# Designing a minibinder against flavodoxin

The binder covers a surface where several loops meet short stretches of helix, mixing hydrophobic side chains with exposed backbone and scattered charges. That surface belongs to a Bacteroidota flavodoxin, a small electron-transfer protein.

Target sequence: MKGIILYSSNTGNTKKLAEKIYEYMQSIGDWSIQDIKDGGVELSDTNVVLFGGWAEGGSLNKAAISALEKLNLTDKKVGFFMTMGARTTTEHGNVCVQNIEQLASKYDSIGVQVLQGYIAPSLLEKLSKLPDSVLPQSVKIAMKDGAQTYQEPTNEKYQAIATYFKSKIQLHL

Starting binder, 63 residues with three helices: GSLTEEEKELFRKFQEEELSGFSQSDLQVFGDFLEFYAKKEGKIRLIQVFEMHEEFYNRKFFN

Backbone model:
Amino acid sequence: MKGIILYSSNTGNTKKLAEKIYEYMQSIGDWSIQDIKDGGVELSDTNVVLFGGWAEGGSLNKAAISALEKLNLTDKKVGFFMTMGARTTTEHGNVCVQNIEQLASKYDSIGVQVLQGYIAPSLLEKLSKLPDSVLPQSVKIAMKDGAQTYQEPTNEKYQAIATYFKSKIQLHL
Amino acid sequence: GSLTEEEKELFRKFQEEELSGFSQSDLQVFGDFLEFYAKKEGKIRLIQVFEMHEEFYNRKFFN
Repeated sequence: MKGIILYSSNTGNTKKLAEKIYEYMQSIGDWSIQDIKDGGVELSDTNVVLFGGWAEGGSLNKAAISALEKLNLTDKKVGFFMTMGARTTTEHGNVCVQNIEQLASKYDSIGVQVLQGYIAPSLLEKLSKLPDSVLPQSVKIAMKDGAQTYQEPTNEKYQAIATYFKSKIQLHL
Repeated sequence: GSLTEEEKELFRKFQEEELSGFSQSDLQVFGDFLEFYAKKEGKIRLIQVFEMHEEFYNRKFFN
């Protein structure tokens, strides 16, 4: 079978996640990987699409959604992955998961995976300089929680994400 | 209430002077939190902070 990993990101958490999934998916078929901004996506011989981006305001980022809407996915199995700064157990993180699951329900879905992304402590330090009248305390508190709870993913974590999709592909094909 | 012109200028100067060294990924994460809480809290002030951040983000990474 042929699969493709499509992702929206130039650098950082989403690209790394996409590359790790790509690495581990090699064991079950012919896989390619492409940044959606590069254009020229060919899906004619593709059975499975894993589509990913980053959370923007609680939803998959707008560039990713725009690219997704231009793809013909009617005969494809589609999985989604998303990076986000919020822990999944927070209200913000839970909304991110609910929204990507809702998006996935529009397709012949093989599931969704999310991964907490890095929040630089130096960014939090800079943001703390803004008065609460300009940058609300709710944002500062939530980002601090994300930064404090973040753990750099192990190779085992990335492998578990890929194994999730492998299992779903075997169940649905 | 909306942000005063002084508050808008404070935020614009902050973005240019303090955030210029951060990656696109760092600023995307910040934007996610900012937009989520602005919408959740329904405050015009939060919406204006988001608009200023989005304008900065677009200039820095897409113009």

All structures and binding effects here are model predictions, and experiments might show something different. Each trial modifies the current lead, the best design so far. Residues belong to the binder unless marked as the target's.

Trial 1. With Q15L, V29I, L34I and R45K, the binder is predicted to bind far more tightly than the starting design. In helix 2, I29 keeps valine's contact with target I119 and also reaches target G85, so its extra carbon may improve the fit. Position 34 still only grazes the target, and positions 15 and 45 make no lasting contact. Elsewhere, L19 gains packing against target L123 and K126. No single substitution can take the credit, and all four carry forward.

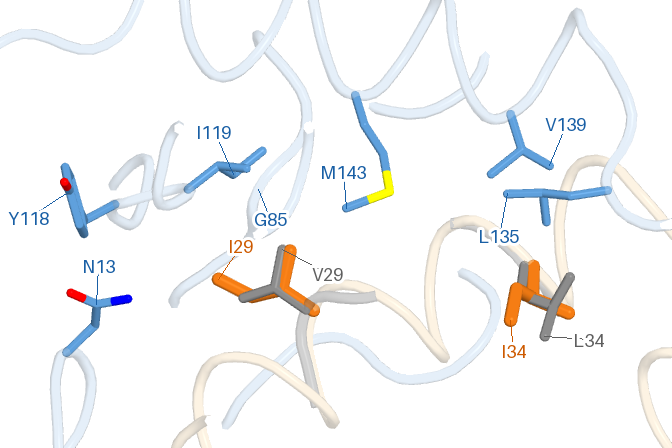
V29I and L34I near target G85, I119, L135 and V139, with old side chains gray, new ones orange and target residues blue. In every panel, a dashed line is a polar contact in that particular model; the text goes by what most predictions agree on, which may be fewer bonds.

Trial 2. I44K against the current lead is a predicted tie. Neither side chain at this helix 3 position steadily touches the target, which probably explains why the added charge matters little. The lead keeps I44.

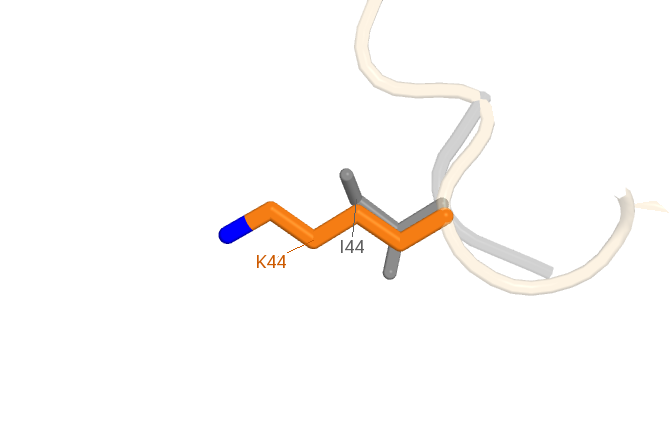
I44K, with no target residue near enough to draw.

Trial 3. Where F22M, S25D, F33M and E41L are made, predicted affinity falls sharply. F33 in helix 2 nestles among target G85, A86, H92, I119, A142 and M143, while methionine keeps only target H92 and M143. L41 loses the hydrogen bond to target S138, D25 gains one to target T11, and M22 preserves the old contacts. Losing the ring at 33 is a plausible cause, though it is not tested alone. The lead stands.

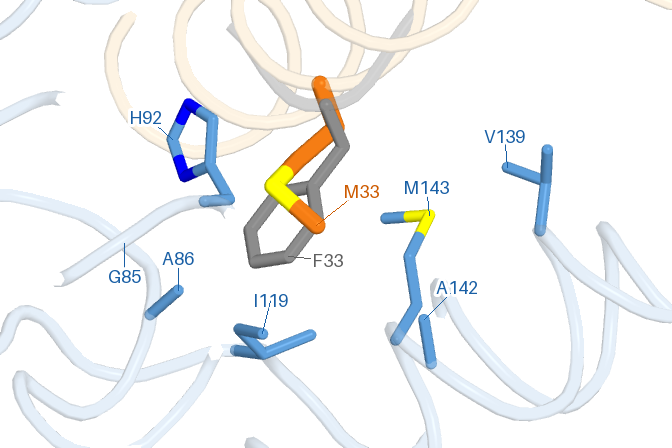
F33M among target G85, A86, H92, I119, A142 and M143.

Trial 4. With K43S, the binder is expected to bind more tightly. In the loop before helix 3, lysine hydrogen-bonds to the backbone of target S133 and rests on target P136, and serine does neither. Packing appears elsewhere, with E18 on target K126, K40 on target E91 and V49 on target V134, but the contacts do not clearly explain the gain. K43S joins the current lead.

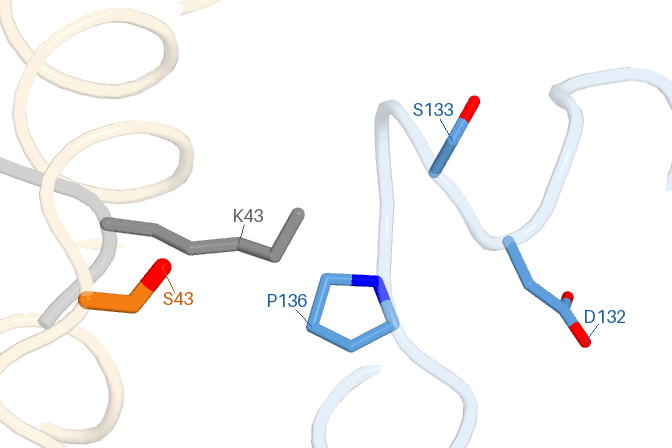
K43S beside target D132, S133 and P136.

Trial 5. Q28L, E35Y, F36G and L46R versus the current lead gives the lead a large predicted advantage. Glycine removes F36's packing against target E91, H92 and V95, and may also loosen helix 2. L28 trades target W54 for target E56, Y35 loses the salt bridge to target K62, and R46 stays on target P136. Several losses could contribute, and none of the substitutions is kept.

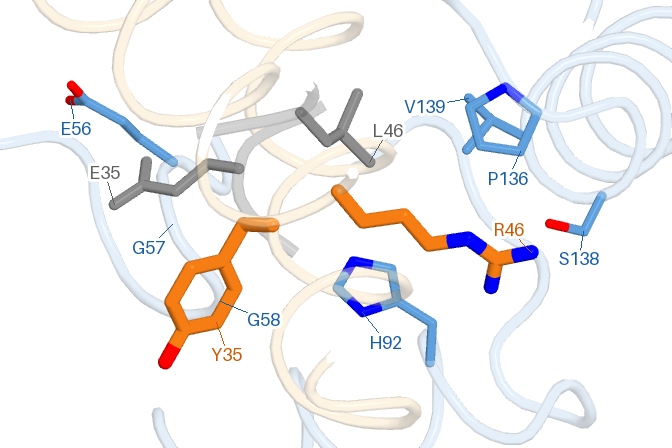
E35Y and L46R with target E56, G57, G58 and P136.

Trial 6. Where Q24Y, F30Y, V49Y and Y57H are made, computed affinity drops steeply. No reliable bound structure emerges, so new contacts cannot explain it. In the lead, which stays, F30 lies against target L127, L135 and M143, a greasy patch that may accommodate a hydroxyl poorly. The other substitutions, near target N10 and V134, could also matter.

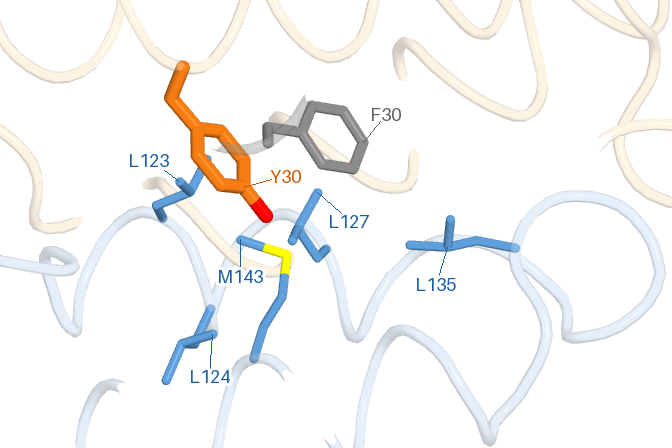
F30Y overlaid on the earlier pose, near target L127, L135 and M143.

Trial 7. With I34W, the binder is predicted to bind far more loosely. I34 in helix 2 only brushes target L135, and tryptophan finds no stable partner. The binder shifts, separating F11 from target V134 and F30 from target L135. Since leucine and isoleucine both fit here, the large ring probably disturbs how the helices sit. I34 stays.

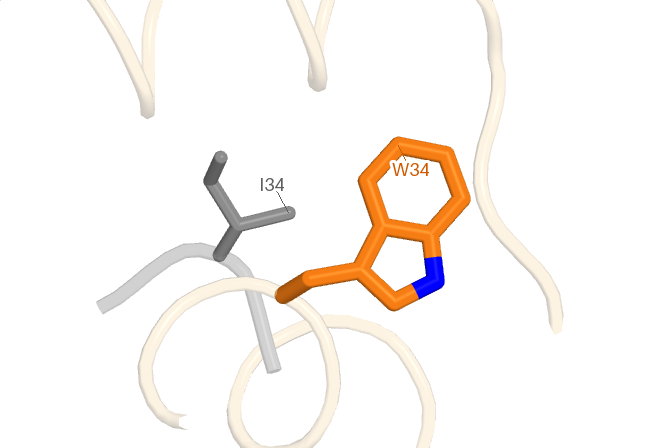
I34W, with the old binder overlaid on the new pose and no target residue close enough to draw.

Trial 8. F36S against the current lead strongly favors the lead in predicted binding. Serine hydrogen-bonds to target H92 but gives up the ring's packing on target E91, H92 and V95. This lone substitution suggests that a small polar contact cannot replace the surface a phenylalanine buries. F36 stays.

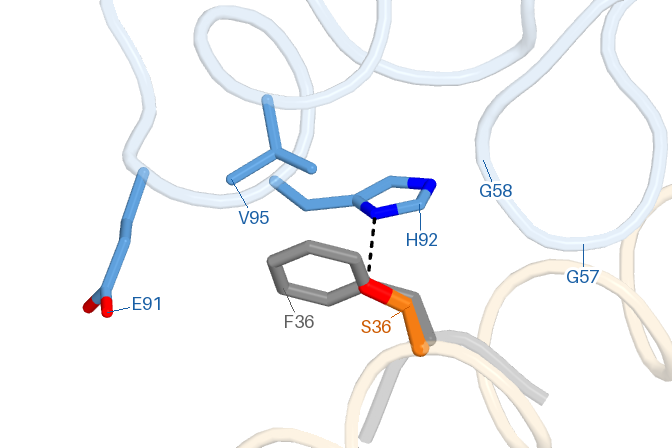
F36S facing target E91, H92 and V95.

Trial 9. Where F11L is made, modelled affinity is about preserved. Leucine touches target L130 and V134 just as phenylalanine does, so this helix 1 site appears content with a hydrophobic side chain that has no ring. With no clear gain, the lead retains F11.

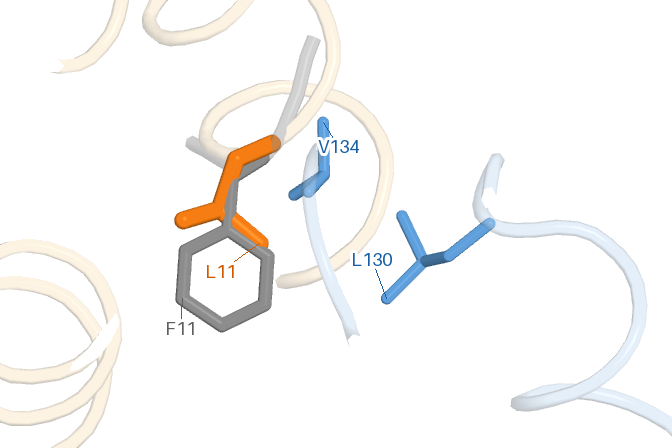
F11L against target L130 and V134.

Trial 10. With Q28M, I34L, K45F and L46V, the binder is expected to bind more loosely. M28 keeps target W54 and adds target T11, L34 reaches target V139, F45 covers target S133 and P136, and V46 stays on target P136. Meanwhile, L19 loses target K126 and V49 loses target V134. The contacts offer no clear explanation, but added packing evidently need not help. The lead is unchanged.

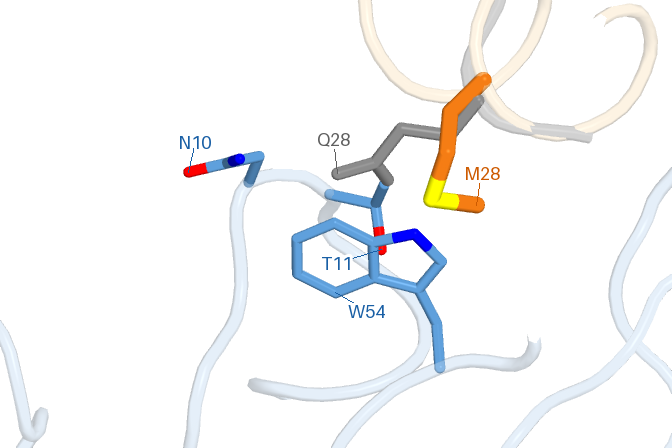
Q28M near target N10, T11 and W54.

Trial 11. F22M, F33Y, Y37F and E41D versus the current lead comes out roughly even in predicted binding. Y33 keeps most of the ring's packing and hydrogen-bonds to the backbone of target G85 and A86. F37 still covers target S138, V139 and A142, while M22 loses target S122 and D41 loses the hydrogen bond to target S138. Trial 3 also had F22M and lost that bond, which adds to the suspicion on F33M there. Nothing carries forward.

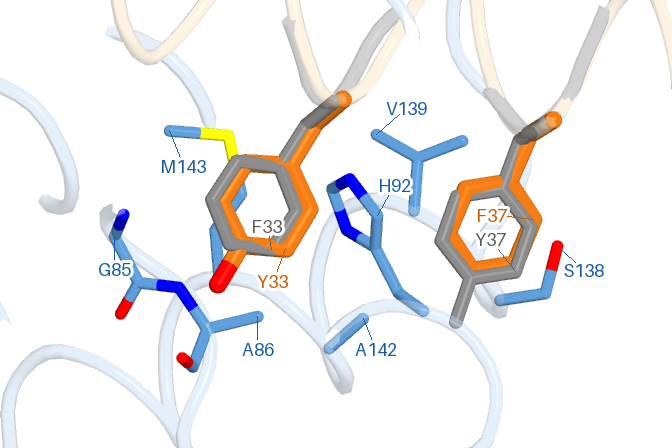
F33Y and Y37F with target G85, A86, S138, V139 and A142.

Trial 12. Where F22D, S25Q, K40S and E41H are made, predicted affinity plunges. The variant has no dependable placement, leaving only the old contacts as clues. Aspartate puts a charge where the loop residue F22 covers target S122, L123 and K126, and serine cannot reproduce K40's salt bridge to target E91. Either could hurt, as could the other two substitutions. The lead stands.

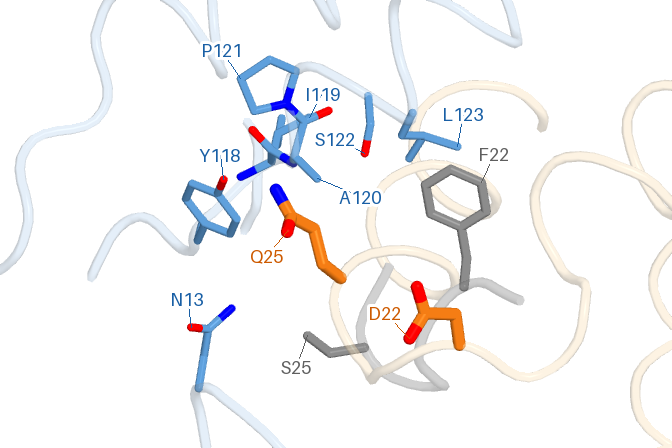
F22D and S25Q overlaid on the earlier pose, near target N13, S122 and L123.

Trial 13. With E18Y, F22H, F30M and V49W, the binder is computed to bind much more loosely. Y18 forfeits the salt bridge to target K126, and M30 no longer reaches target L135. H22 keeps its packing and adds a hydrogen bond to target K126, while W49 remains on target V134. The losses may outweigh the new bond, and the set is dropped.

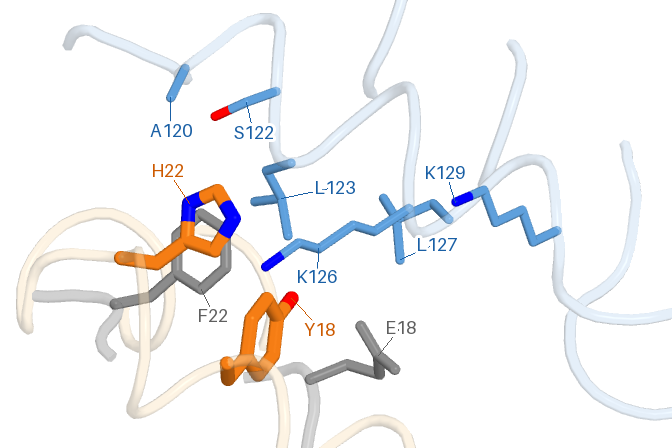
F22H and E18Y beside target S122, L123, K126 and L127.

Trial 14. Y37D against the current lead leaves the lead far ahead in predicted binding. Tyrosine in helix 2 spans target S138, V139 and A142. Aspartate keeps target V139 and hydrogen-bonds to target S138, but misses target A142, and E41 loses its own bond to target S138. A short, charged side chain seems a poor cover for this largely nonpolar patch. Y37 stays.

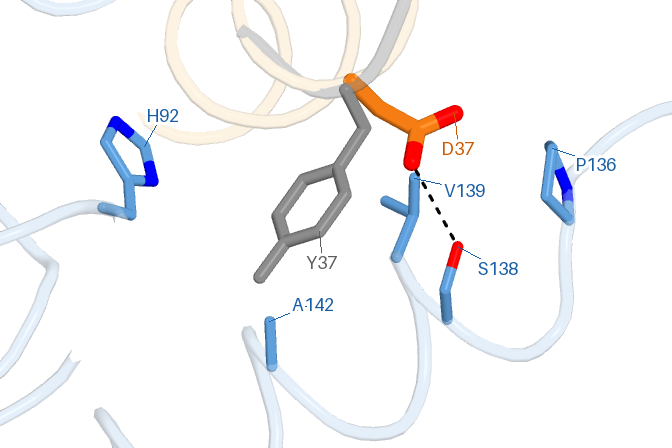
Y37D near target S138, V139 and A142.

Trial 15. Where E18R is made, expected affinity falls a long way. In the lead, E18 in helix 1 forms a salt bridge with target K126, and target K129 is nearby. Arginine probably turns attraction into repulsion, although there is no trustworthy bound structure to confirm it. E18 stays.

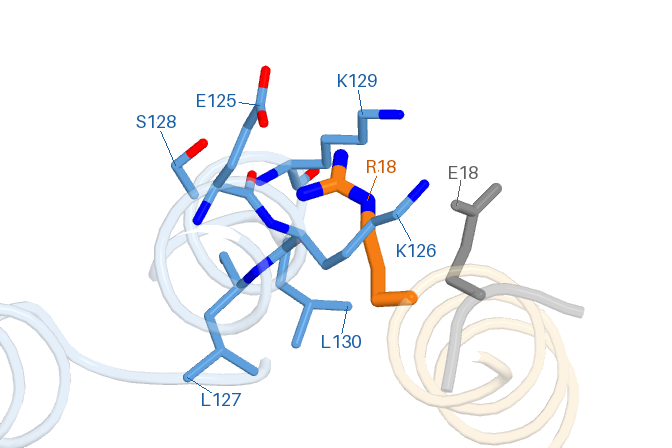
E18R overlaid on the earlier pose, near target K126 and K129.

Trial 16. With F14D, F22S, Q28Y and F36N, the binder is predicted to bind far more weakly. It adopts a different pose, in which D14 pairs with target K129 in place of F14's packing on target K126, L127 and L130. S22 hydrogen-bonds to target K126, Y28 leaves target W54, and N36 moves to target E56. Removing three rings likely costs more than the polar contacts return. The lead is unchanged.

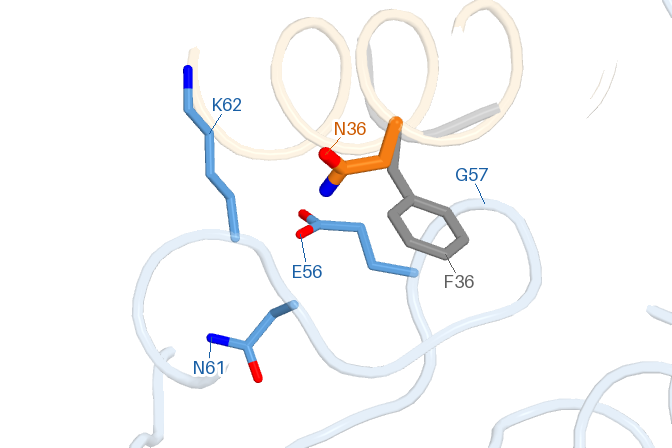
F36N near target E56, G57 and K62, with the old binder overlaid on the new pose.

Trial 17. E18K, S25V, F30I and Y37E versus the current lead gives the lead a wide predicted advantage. K18 loses the salt bridge to target K126, I30 loses target L135, and E37 loses target A142. V25 gains packing on target T11 and E37 hydrogen-bonds to target S138, apparently too little to compensate. The changes at 18 and 37 echo trials 15 and 14, but their shares cannot be separated. None is kept.

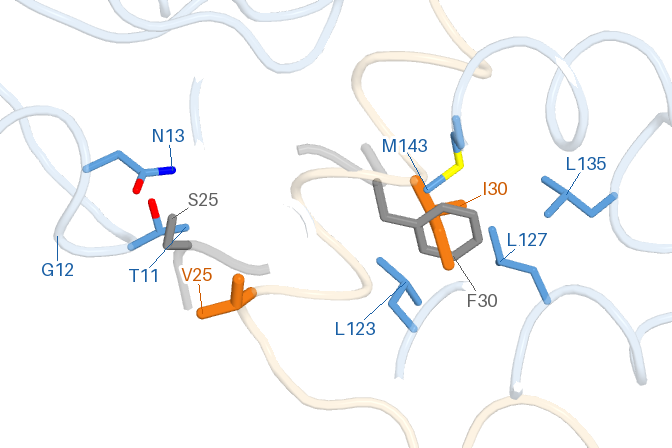
F30I and S25V with target T11, L127, L135 and M143.

The best design overall comes from trial 4 and carries Q15L, V29I, L34I, K43S and R45K. It is predicted to bind far better than the start, with a confidently modelled interface.

Final sequence: GSLTEEEKELFRKFLEEELSGFSQSDLQIFGDFIEFYAKKEGSIKLIQVFEMHEEFYNRKFFN

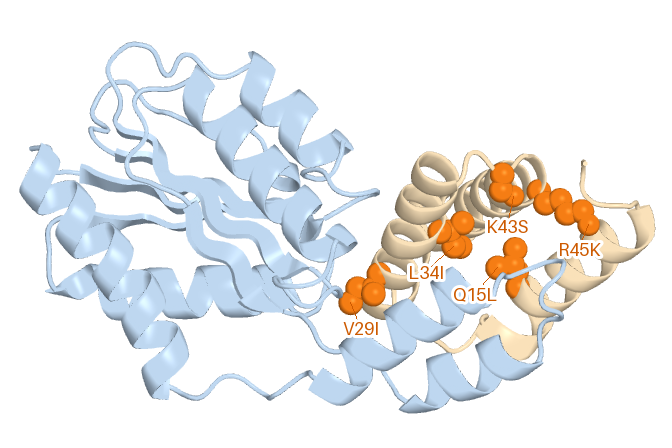
The whole final complex, with the target pale blue, the binder pale orange and side chains that differ from the start as orange spheres.

The predictions favor a binder that lays a broad hydrophobic face of helix 2 on this target. The clearest evidence is for rings at 36, against target H92 and V95, and at 37, against target V139 and A142. Grouped substitutions also suggest keeping phenylalanine or tyrosine at 33, phenylalanine at 30 against target L127, L135 and M143, and isoleucine at 29 beside target I119. D32 hydrogen-bonds to the backbone of target G57 and G58, though no trial tests it.

Along helix 1 and the following loop, the predictions favor glutamate at 18, opposite target K126, and nonpolar side chains at 11, 14 and 22. Leucine serves at 11, and methionine appears tolerable at 22. At the periphery, serine is preferred to lysine at 43, and position 44 accepts a lysine.

The changes to avoid are a positive charge at 18, tryptophan's bulk at 34, and small polar or acidic replacements for the interface rings. In these models, a new hydrogen bond does not make up for losing the ring at 36 or 37.